# Side-chain swaps in a minibinder against a GIY-YIG nuclease family protein

The target is a GIY-YIG nuclease family protein from Neisseriaceae.

Target sequence: MRNNSFILHQYFNSLKRYSFNELDTIKELNGIYILFEKGEKFADMDRVVLVGTHNRQNGLVKRLAEHIRHNKDRSILRKHIGRAILNRNNQQELLEQWDRDLTPRESYEYWNGKLDYVGLDIIEQVVSYYVQKNLTFAIIPFETAQERSLWKSRIIATLAKANILVNGAVMSSEGWLGKFATNANIVKRGMWVVQNLGGKELTDEEVDDLIK

Starting binder sequence: MSKKEIKKIIIKFITNFESLFESLLEAIPEDLKEEAIEFLSKYFKKIVKKLFSKLGDEEKLKKLDKLFDDYDKSKGKDGNEAFRTLAKKIIKLL

Here is the predicted structure of the unmutated complex.
């Protein structure tokens, strides 16, 4: 019986791999990105932890750069990672502040004794560090926003459904930070994703077309 | 802003940072913890020194620098323990 999640992992692992310190080497202007996380495996391969993309034409590298810099409200990946860090260590007061959409106007003013933003700035910097040190990615070019959205959503659905059907348990490592995520779907599906999880999977033919 | 208000801000920052320091180190992979400790230490010292300078007490500022130097010598052995000791000593200095 065909396992499209396994085939997709073989394909994604075969692609050129980037770290976030290599953003200036990326030649692709438009596409989707497939994130892997240090220590997370699927068989002998690196396990996919996120599929993402960008809306603006030619905005691929700019979108990727948003994951390694402030502000959590521009990157849902950053927001989920910060939540998991805080939740893991029962930092509920700061977690509640992290969840708020805090306009960053006061970032320049927290040095003047407005301590309610100091903790959030620290978490922002640690999340940037975490992403840069632990995440790598591959790129699949797609020219149009419609293509990028379609392929992203269908790949997410394919991987997420495969992840839950393996004895009803996610195959993430015991130490994966995402096990402490505040959203149950991240914990359950083993990816830093909360949307598209129940969507239409790729057909066998669509997988064959992608990997050609 | 009064000296009393500045001292309250410093204490709140130190207390919140101590909790975050422990949480962040637990989340960071072991092979990256030395870099994380160095980053967090620089961030902490920068803010505390800026706030202390607003107190206008040059002797306390010199004592603070000595506390930072002592911490730097011990942080590589046990970052959490060294930081707790630093935090306690800064609060006593206020």
């Amino acid at each position: 019986m065909r396992n499209n999640s396994f085939i997709l992992h073989q394909y994604f692992n075969s692609l050129k791999r980037y770290s976030f310190n290599e953003l200036d080497t990326i030649k692709e202007l438009n596409g989707i990105y497939i994130l892997f996380e240090k220590g997370e495996k699927f068989a002998d391969m690196d396990r996919v932890v996120l599929v993402g993309t960008h809306n603006r034409q030619n905005g691929l590298v700019k979108r990727l750069a948003e994951h390694i810099r402030h502000n959590k409200d521009r990157s849902i990946l950053r927001k989920h990672i910060g939540r998991a860090i805080l939740n893991r260590n029962n930092q509920q007061e700061l977690l509640e502040q992290w969840d708020r959409d805090l306009t960053p106007r006061e970032s320049y003013e927290y040095w003047n004794g407005k301590l309610d933003y100091v903790g959030l700035d620290i978490i922002e910097q640690v999340v940037s560090y975490y992403v840069q040190k632990n995440l790598t990615f591959a790129i699949i070019p797609f020219e149009t926003a419609q293509e990028r959205s379609l392929w992203k959503s269908r790949i997410i659905a394919t991987l997420a459904k495969a992840n839950i059907l393996v004895n009803g348990a996610v195959m993430s490592s015991e130490g994966w930070l995402g096990k402490f995520a505040t959203n149950a779907n991240i914990v359950k599906r083993g990816m830093w994703v909360v949307q598209n999880l129940g969507g239409k999977e790729l057909t066998d033919e669509e997988v064959d077309d992608l990997i050609k | 802003m009064s000296k009393k208000e500045i001292k309250k801000i410093i204490i709140k920052f130190i207390t919140n940072f101590e909790s975050l320091f422990e949480s962040l180190l637990e989340a960071i992979p072991e092979d990256l913890k030395e870099e994380a400790i160095e980053f967090l230490s620089k961030y902490f010292k920068k803010i505390v020194k800026k706030l202390f300078s607003k107190l206008g007490d040059e002797e306390k500022l010199k004592k603070l620098d000595k506390l930072f130097d002592d911490y730097d010598k011990s942080k590589g052995k046990d970052g959490n323990e060294a930081f707790r000791t630093l935090a306690k000593k800064i609060i006593k200095l206020l």

All structures and outcomes here are computed predictions, not laboratory measurements.

1. With K12→L in helix 1, the binder is expected to bind less tightly. The swap replaces a positive charge with a hydrophobic group, but neither version is placed reliably on the target, so contacts cannot explain the decline. The starting design remains the running best.

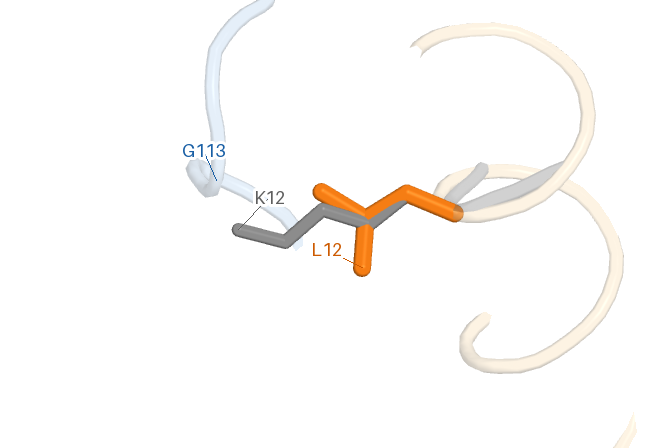
K12→L near target G113, with the old binder overlaid on the new pose, the old side chain gray, the new one orange and the target blue. The close-ups each come from a single predicted structure, whose polar contacts are dashed; the text follows the consensus of the predictions, so the two can differ.

2. The next variant carries L20→N in helix 1 and P29→L in the loop, and is predicted to destabilize binding. Its placement is again too uncertain to reveal a cause, and both swaps are dropped.

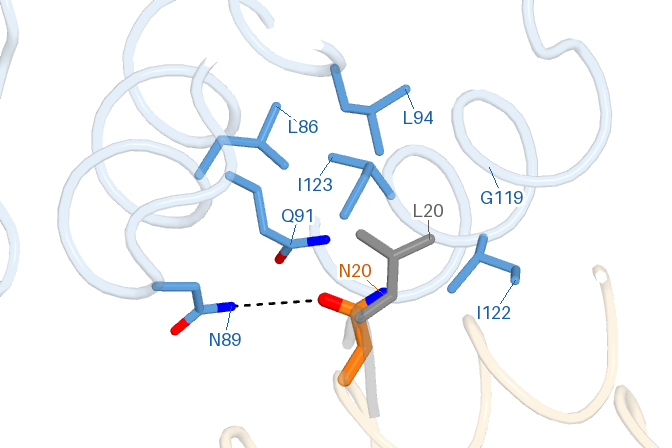
L20→N among target residues including L94, I122 and I123.

3. On this prediction, E26→L would leave binding about the same. The helix 1 glutamate had no dependable placement, and the leucine only grazes target R88. The swap is not kept.

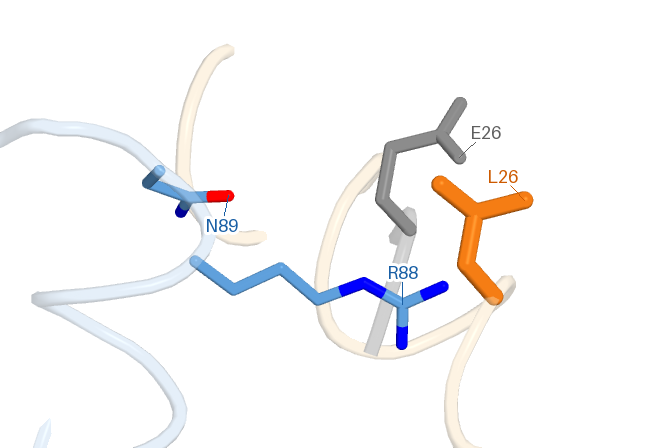
E26→L beside target R88 and N89.

4. With F13→V, F17→Y and E22→K applied to helix 1, predicted binding is roughly maintained. Where no contacts could be assigned before, binder V13 rests on target V118 and binder Y17 on target I122, while binder K22 finds no lasting partner. The starting design stays.

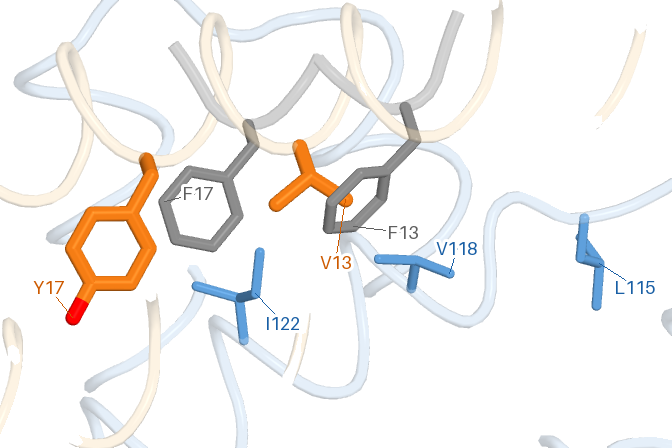
F13→V and F17→Y with target L115, V118 and I122.

5. The swap S23→A brings essentially no change in computed binding. It removes a hydroxyl from helix 1, but neither version docks in a reliable position, and serine is retained.

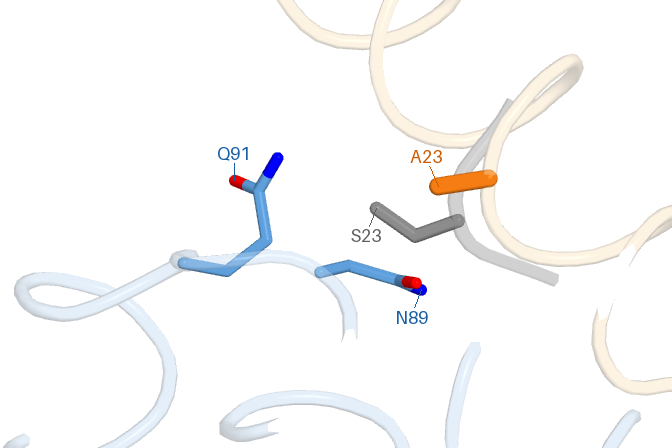
S23→A near target N89 and Q91.

6. Introducing E18→I increases predicted affinity. The binder now takes a defined position on the target, yet the isoleucine makes no persistent contact with it. The benefit may be indirect, perhaps through the way helix 1 sits within the binder. This design becomes the running best.

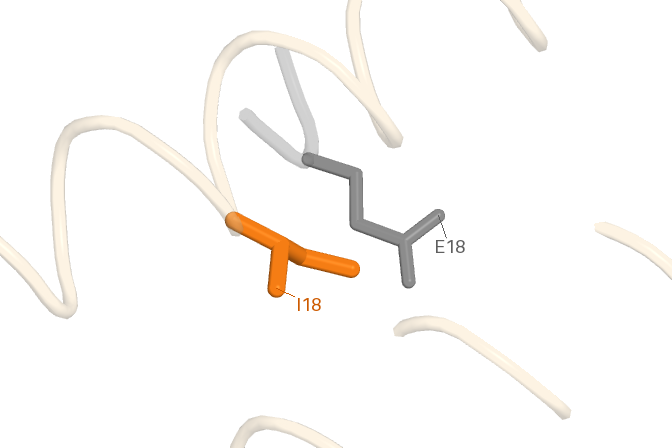
E18→I, with no target residue close enough to be drawn.

7. With Y43→H in helix 2, the binder is expected to bind far less tightly. The tyrosine hydrogen-bonds to target D121 and lies against target I122 and Q125; with histidine, the binder loses its defined placement. The smaller, more polar ring probably covers this patch poorly. The swap is discarded.

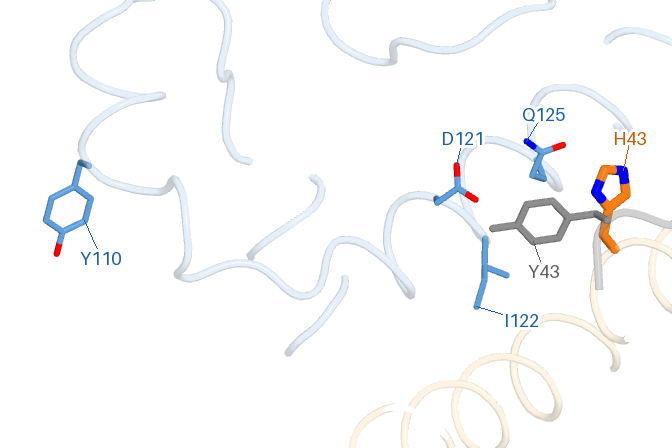
Y43→H with target Y110, D121, I122 and Q125.

8. A variant combining L20→I and S23→G in helix 1 with Y43→L in helix 2 is predicted to stabilize binding greatly. Binder position 20 keeps target I122 and I123 but leaves L94. Position 23 gives up a hydrogen bond and packing with target N89, and only brushes it and R88. Position 43 keeps target Q125 but loses D121 and I122.

Despite these losses, the binder shifts and gains contacts elsewhere: its K12 forms a salt bridge with target E93, and its N16 and S19 make backbone hydrogen bonds to target Q91 and N89, respectively. The new seating plausibly explains the gain, though no single swap can be credited. All three are carried forward.

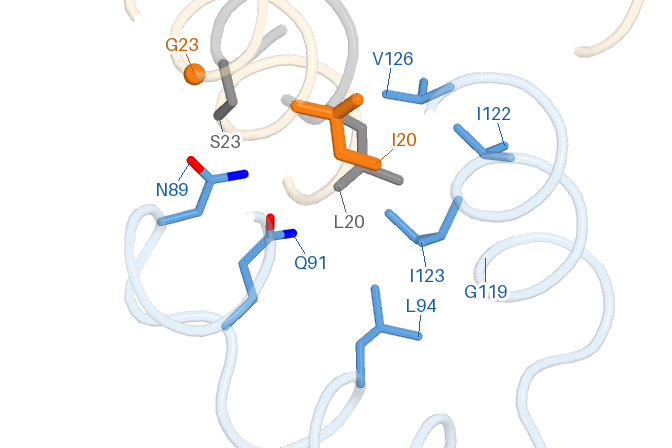
L20→I and S23→G among target residues including N89, L94, I122 and I123.

9. On this prediction, S19→L in helix 1 and E35→Y in helix 2 would make binding weaker. Binder position 19 keeps its backbone hydrogen bond to target N89 and its contact with Q91. Position 35 exchanges packing and a salt bridge with target K133 for a glancing contact with Y129. The lost charge pair is the likelier cause, and neither swap is kept.

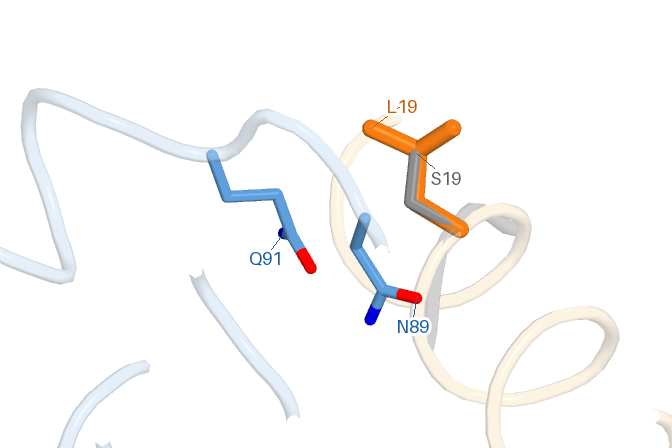
S19→L beside target N89 and Q91.

10. With A27→G in helix 1 and L32→P and L43→A in helix 2 applied, modelled binding is sharply reduced. Beforehand, binder A27 skims target R88, Y130 and L177, while binder L32 and L43 lean on target K133 and Q125, respectively. Afterwards no reliable placement remains. Glycine and proline tend to destabilize helices and alanine offers less packing surface, so any of the three could contribute. All are dropped.

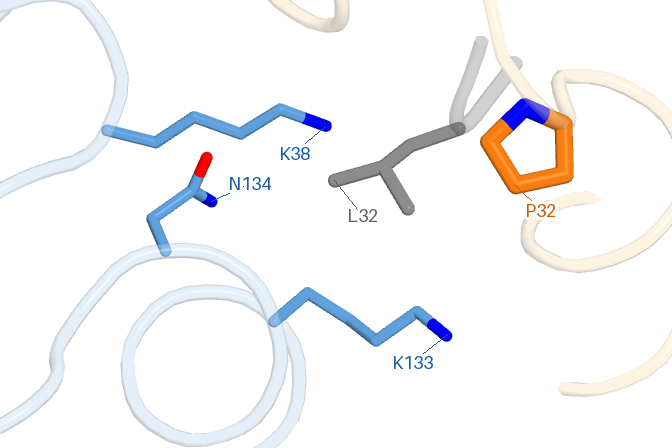
L32→P with target K38, K133 and N134.

11. Two swaps are made in helix 2, L32→M and L43→Q, and predicted binding declines. The methionine keeps target K133 and adds K38, but the glutamine only grazes target I122 and Q125, where leucine sat against Q125. Elsewhere, binder I9 and F13 reach target L115, binder K12 pairs with target D116, and F13 leaves target I122. Looser packing at position 43 may be responsible, although the swaps are not tested separately. The running best is unchanged.

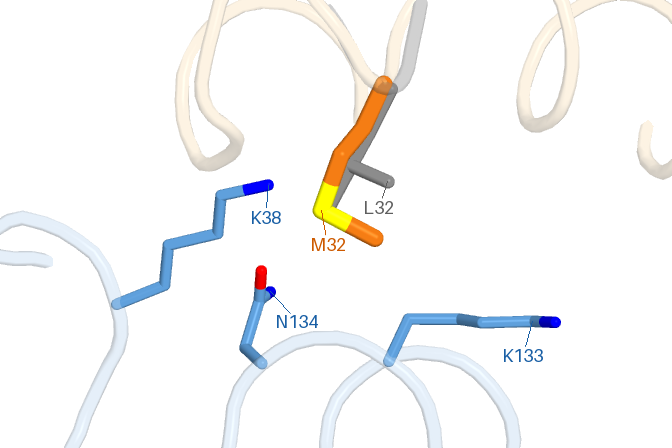
L32→M with target K38, K133 and N134.

12. Introducing F17→W into helix 1 greatly decreases predicted affinity. Both rings rest on target I122, but binder N16 loses its backbone hydrogen bond to target Q91, and binder L24 and I28 lose target Y129 and Y130, respectively. The bulky indole seems to disturb the fit along the helix, and phenylalanine stays.

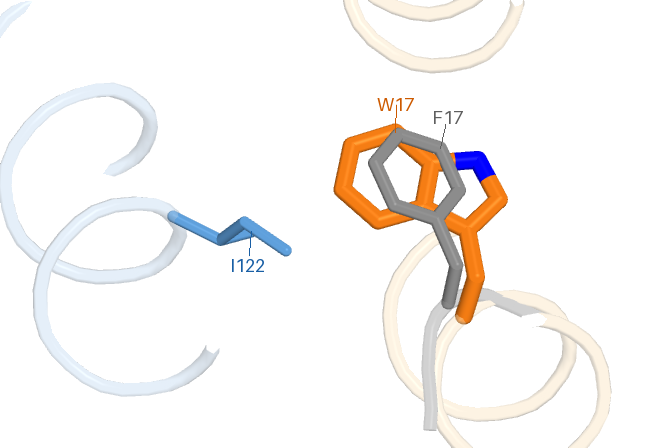
F17→W beside target I122.

13. With A27→I in helix 1, the binder is expected to bind more tightly. Alanine scarcely reaches target R88, Y130 and L177, whereas isoleucine nestles against all three, apparently filling spare room with nonpolar surface. Binder I9 also gains target L115, while binder I28 loses target Y130. The swap joins the running best.

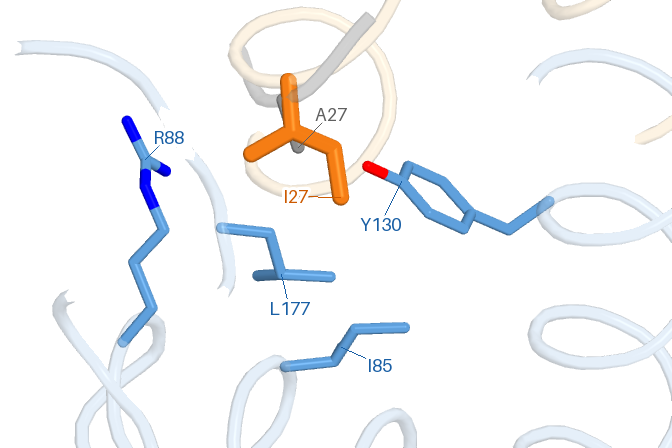
A27→I among target I85, R88, Y130 and L177.

14. For the variant with L32→N and E35→D in helix 2, the predicted effect on binding is about neutral. Either residue at binder position 32 only skims target K38, Y129, K133 and N134. The aspartate keeps the salt bridge to target K133 and trades packing on that lysine for a hydrogen bond to target Y129. The pair is not adopted.

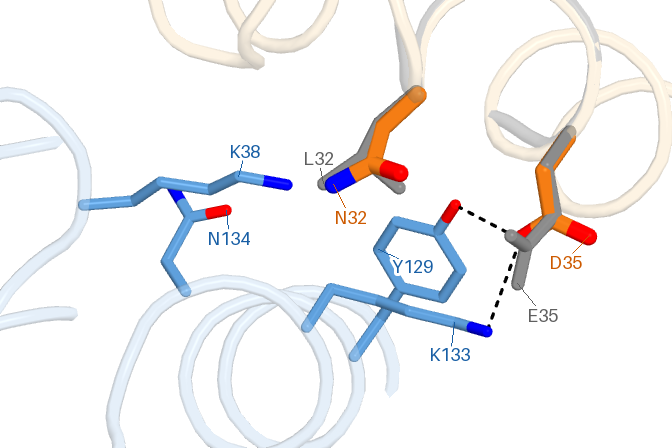
L32→N and E35→D with target K38, Y129, K133 and N134.

15. The binder receives P29→S in the loop and E35→D in helix 2, and computed binding improves. Serine lies against target K38, as proline did. The aspartate retains the salt bridge to target K133 and now both hydrogen-bonds to and rests against target Y129. A more flexible loop may help it settle there, but E35→D brought no net gain alongside L32→N, so the credit belongs to the pair. Both are kept.

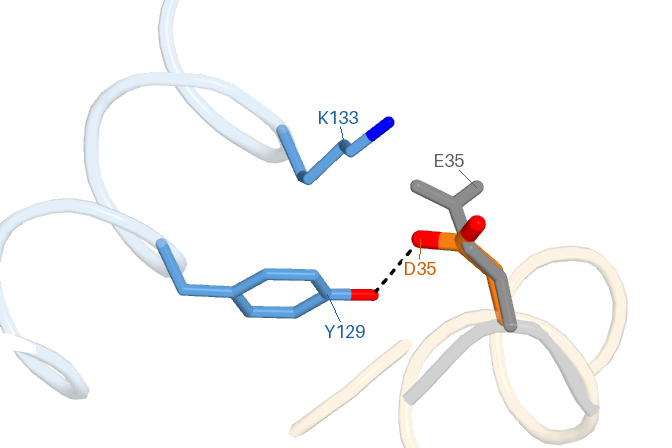
E35→D with target Y129 and K133.

16. With I28→M in the loop and I47→T in helix 2 applied, predicted binding is enhanced. Binder I28 has only slight contact with target Y129 and N134, while methionine fits against both and against Y130. Binder position 47 stays on target I122, although binder I20 loses that contact. The reach of the flexible methionine is a plausible, though not isolated, cause. Both swaps are carried forward.

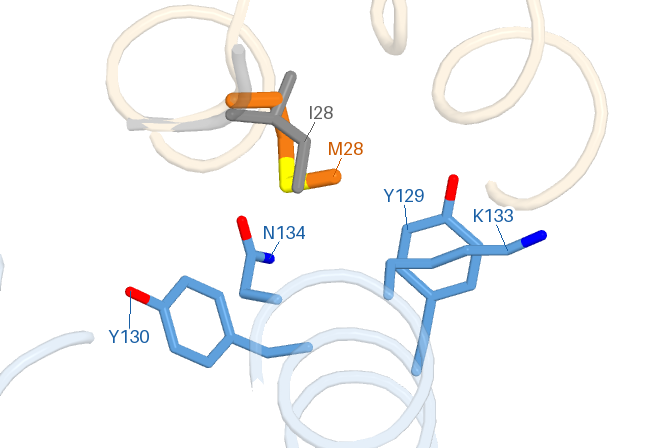
I28→M among target Y129, Y130, K133 and N134.

The best design overall comes from step 16 and is predicted to bind far better than the start, with a confidently modelled interface. It carries E18→I, L20→I, S23→G, A27→I, I28→M, P29→S, E35→D, Y43→L and I47→T.

Final binder sequence: MSKKEIKKIIIKFITNFISIFEGLLEIMSEDLKEDAIEFLSKLFKKTVKKLFSKLGDEEKLKKLDKLFDDYDKSKGKDGNEAFRTLAKKIIKLL

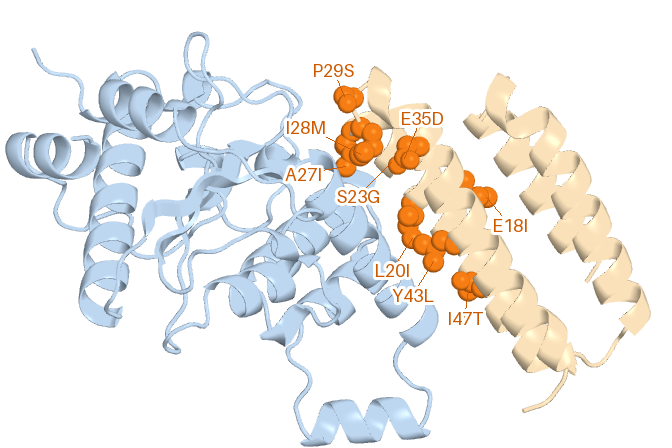
The final complex, with the target pale blue, the binder pale orange and the side chains that differ from the start as orange spheres.

Against this target, the predictions favor mostly hydrophobic coverage of the helical surface from V118 to Y130. Binder F13, F17, L43 and T47 gather around target I122, binder I20 meets target I123, and binder L24 and F39 cover target V126 and Y129. Binder position 27 favors isoleucine over alanine for reaching target R88, Y130 and L177, and a long, flexible methionine at 28 extends the coverage. Isoleucine is also favored over glutamate at binder position 18, despite lacking a steady contact.

The favored design surrounds this core with complementary charges: binder K12 with target E93, binder E26 with target R88, binder D31 with target K38, and binder D35 with target K133. D35 also hydrogen-bonds to target Y129, and backbone hydrogen bonds link binder N16 to target Q91 and binder A36 to target Y129.

The predictions argue most clearly against tryptophan at binder position 17 and histidine at 43, and also disfavor leucine at 12 in the starting design. On the weaker evidence of combined swaps, they discourage losing the acid at 35, placing asparagine at 20 or a small or polar side chain at 43, and putting proline into helix 2.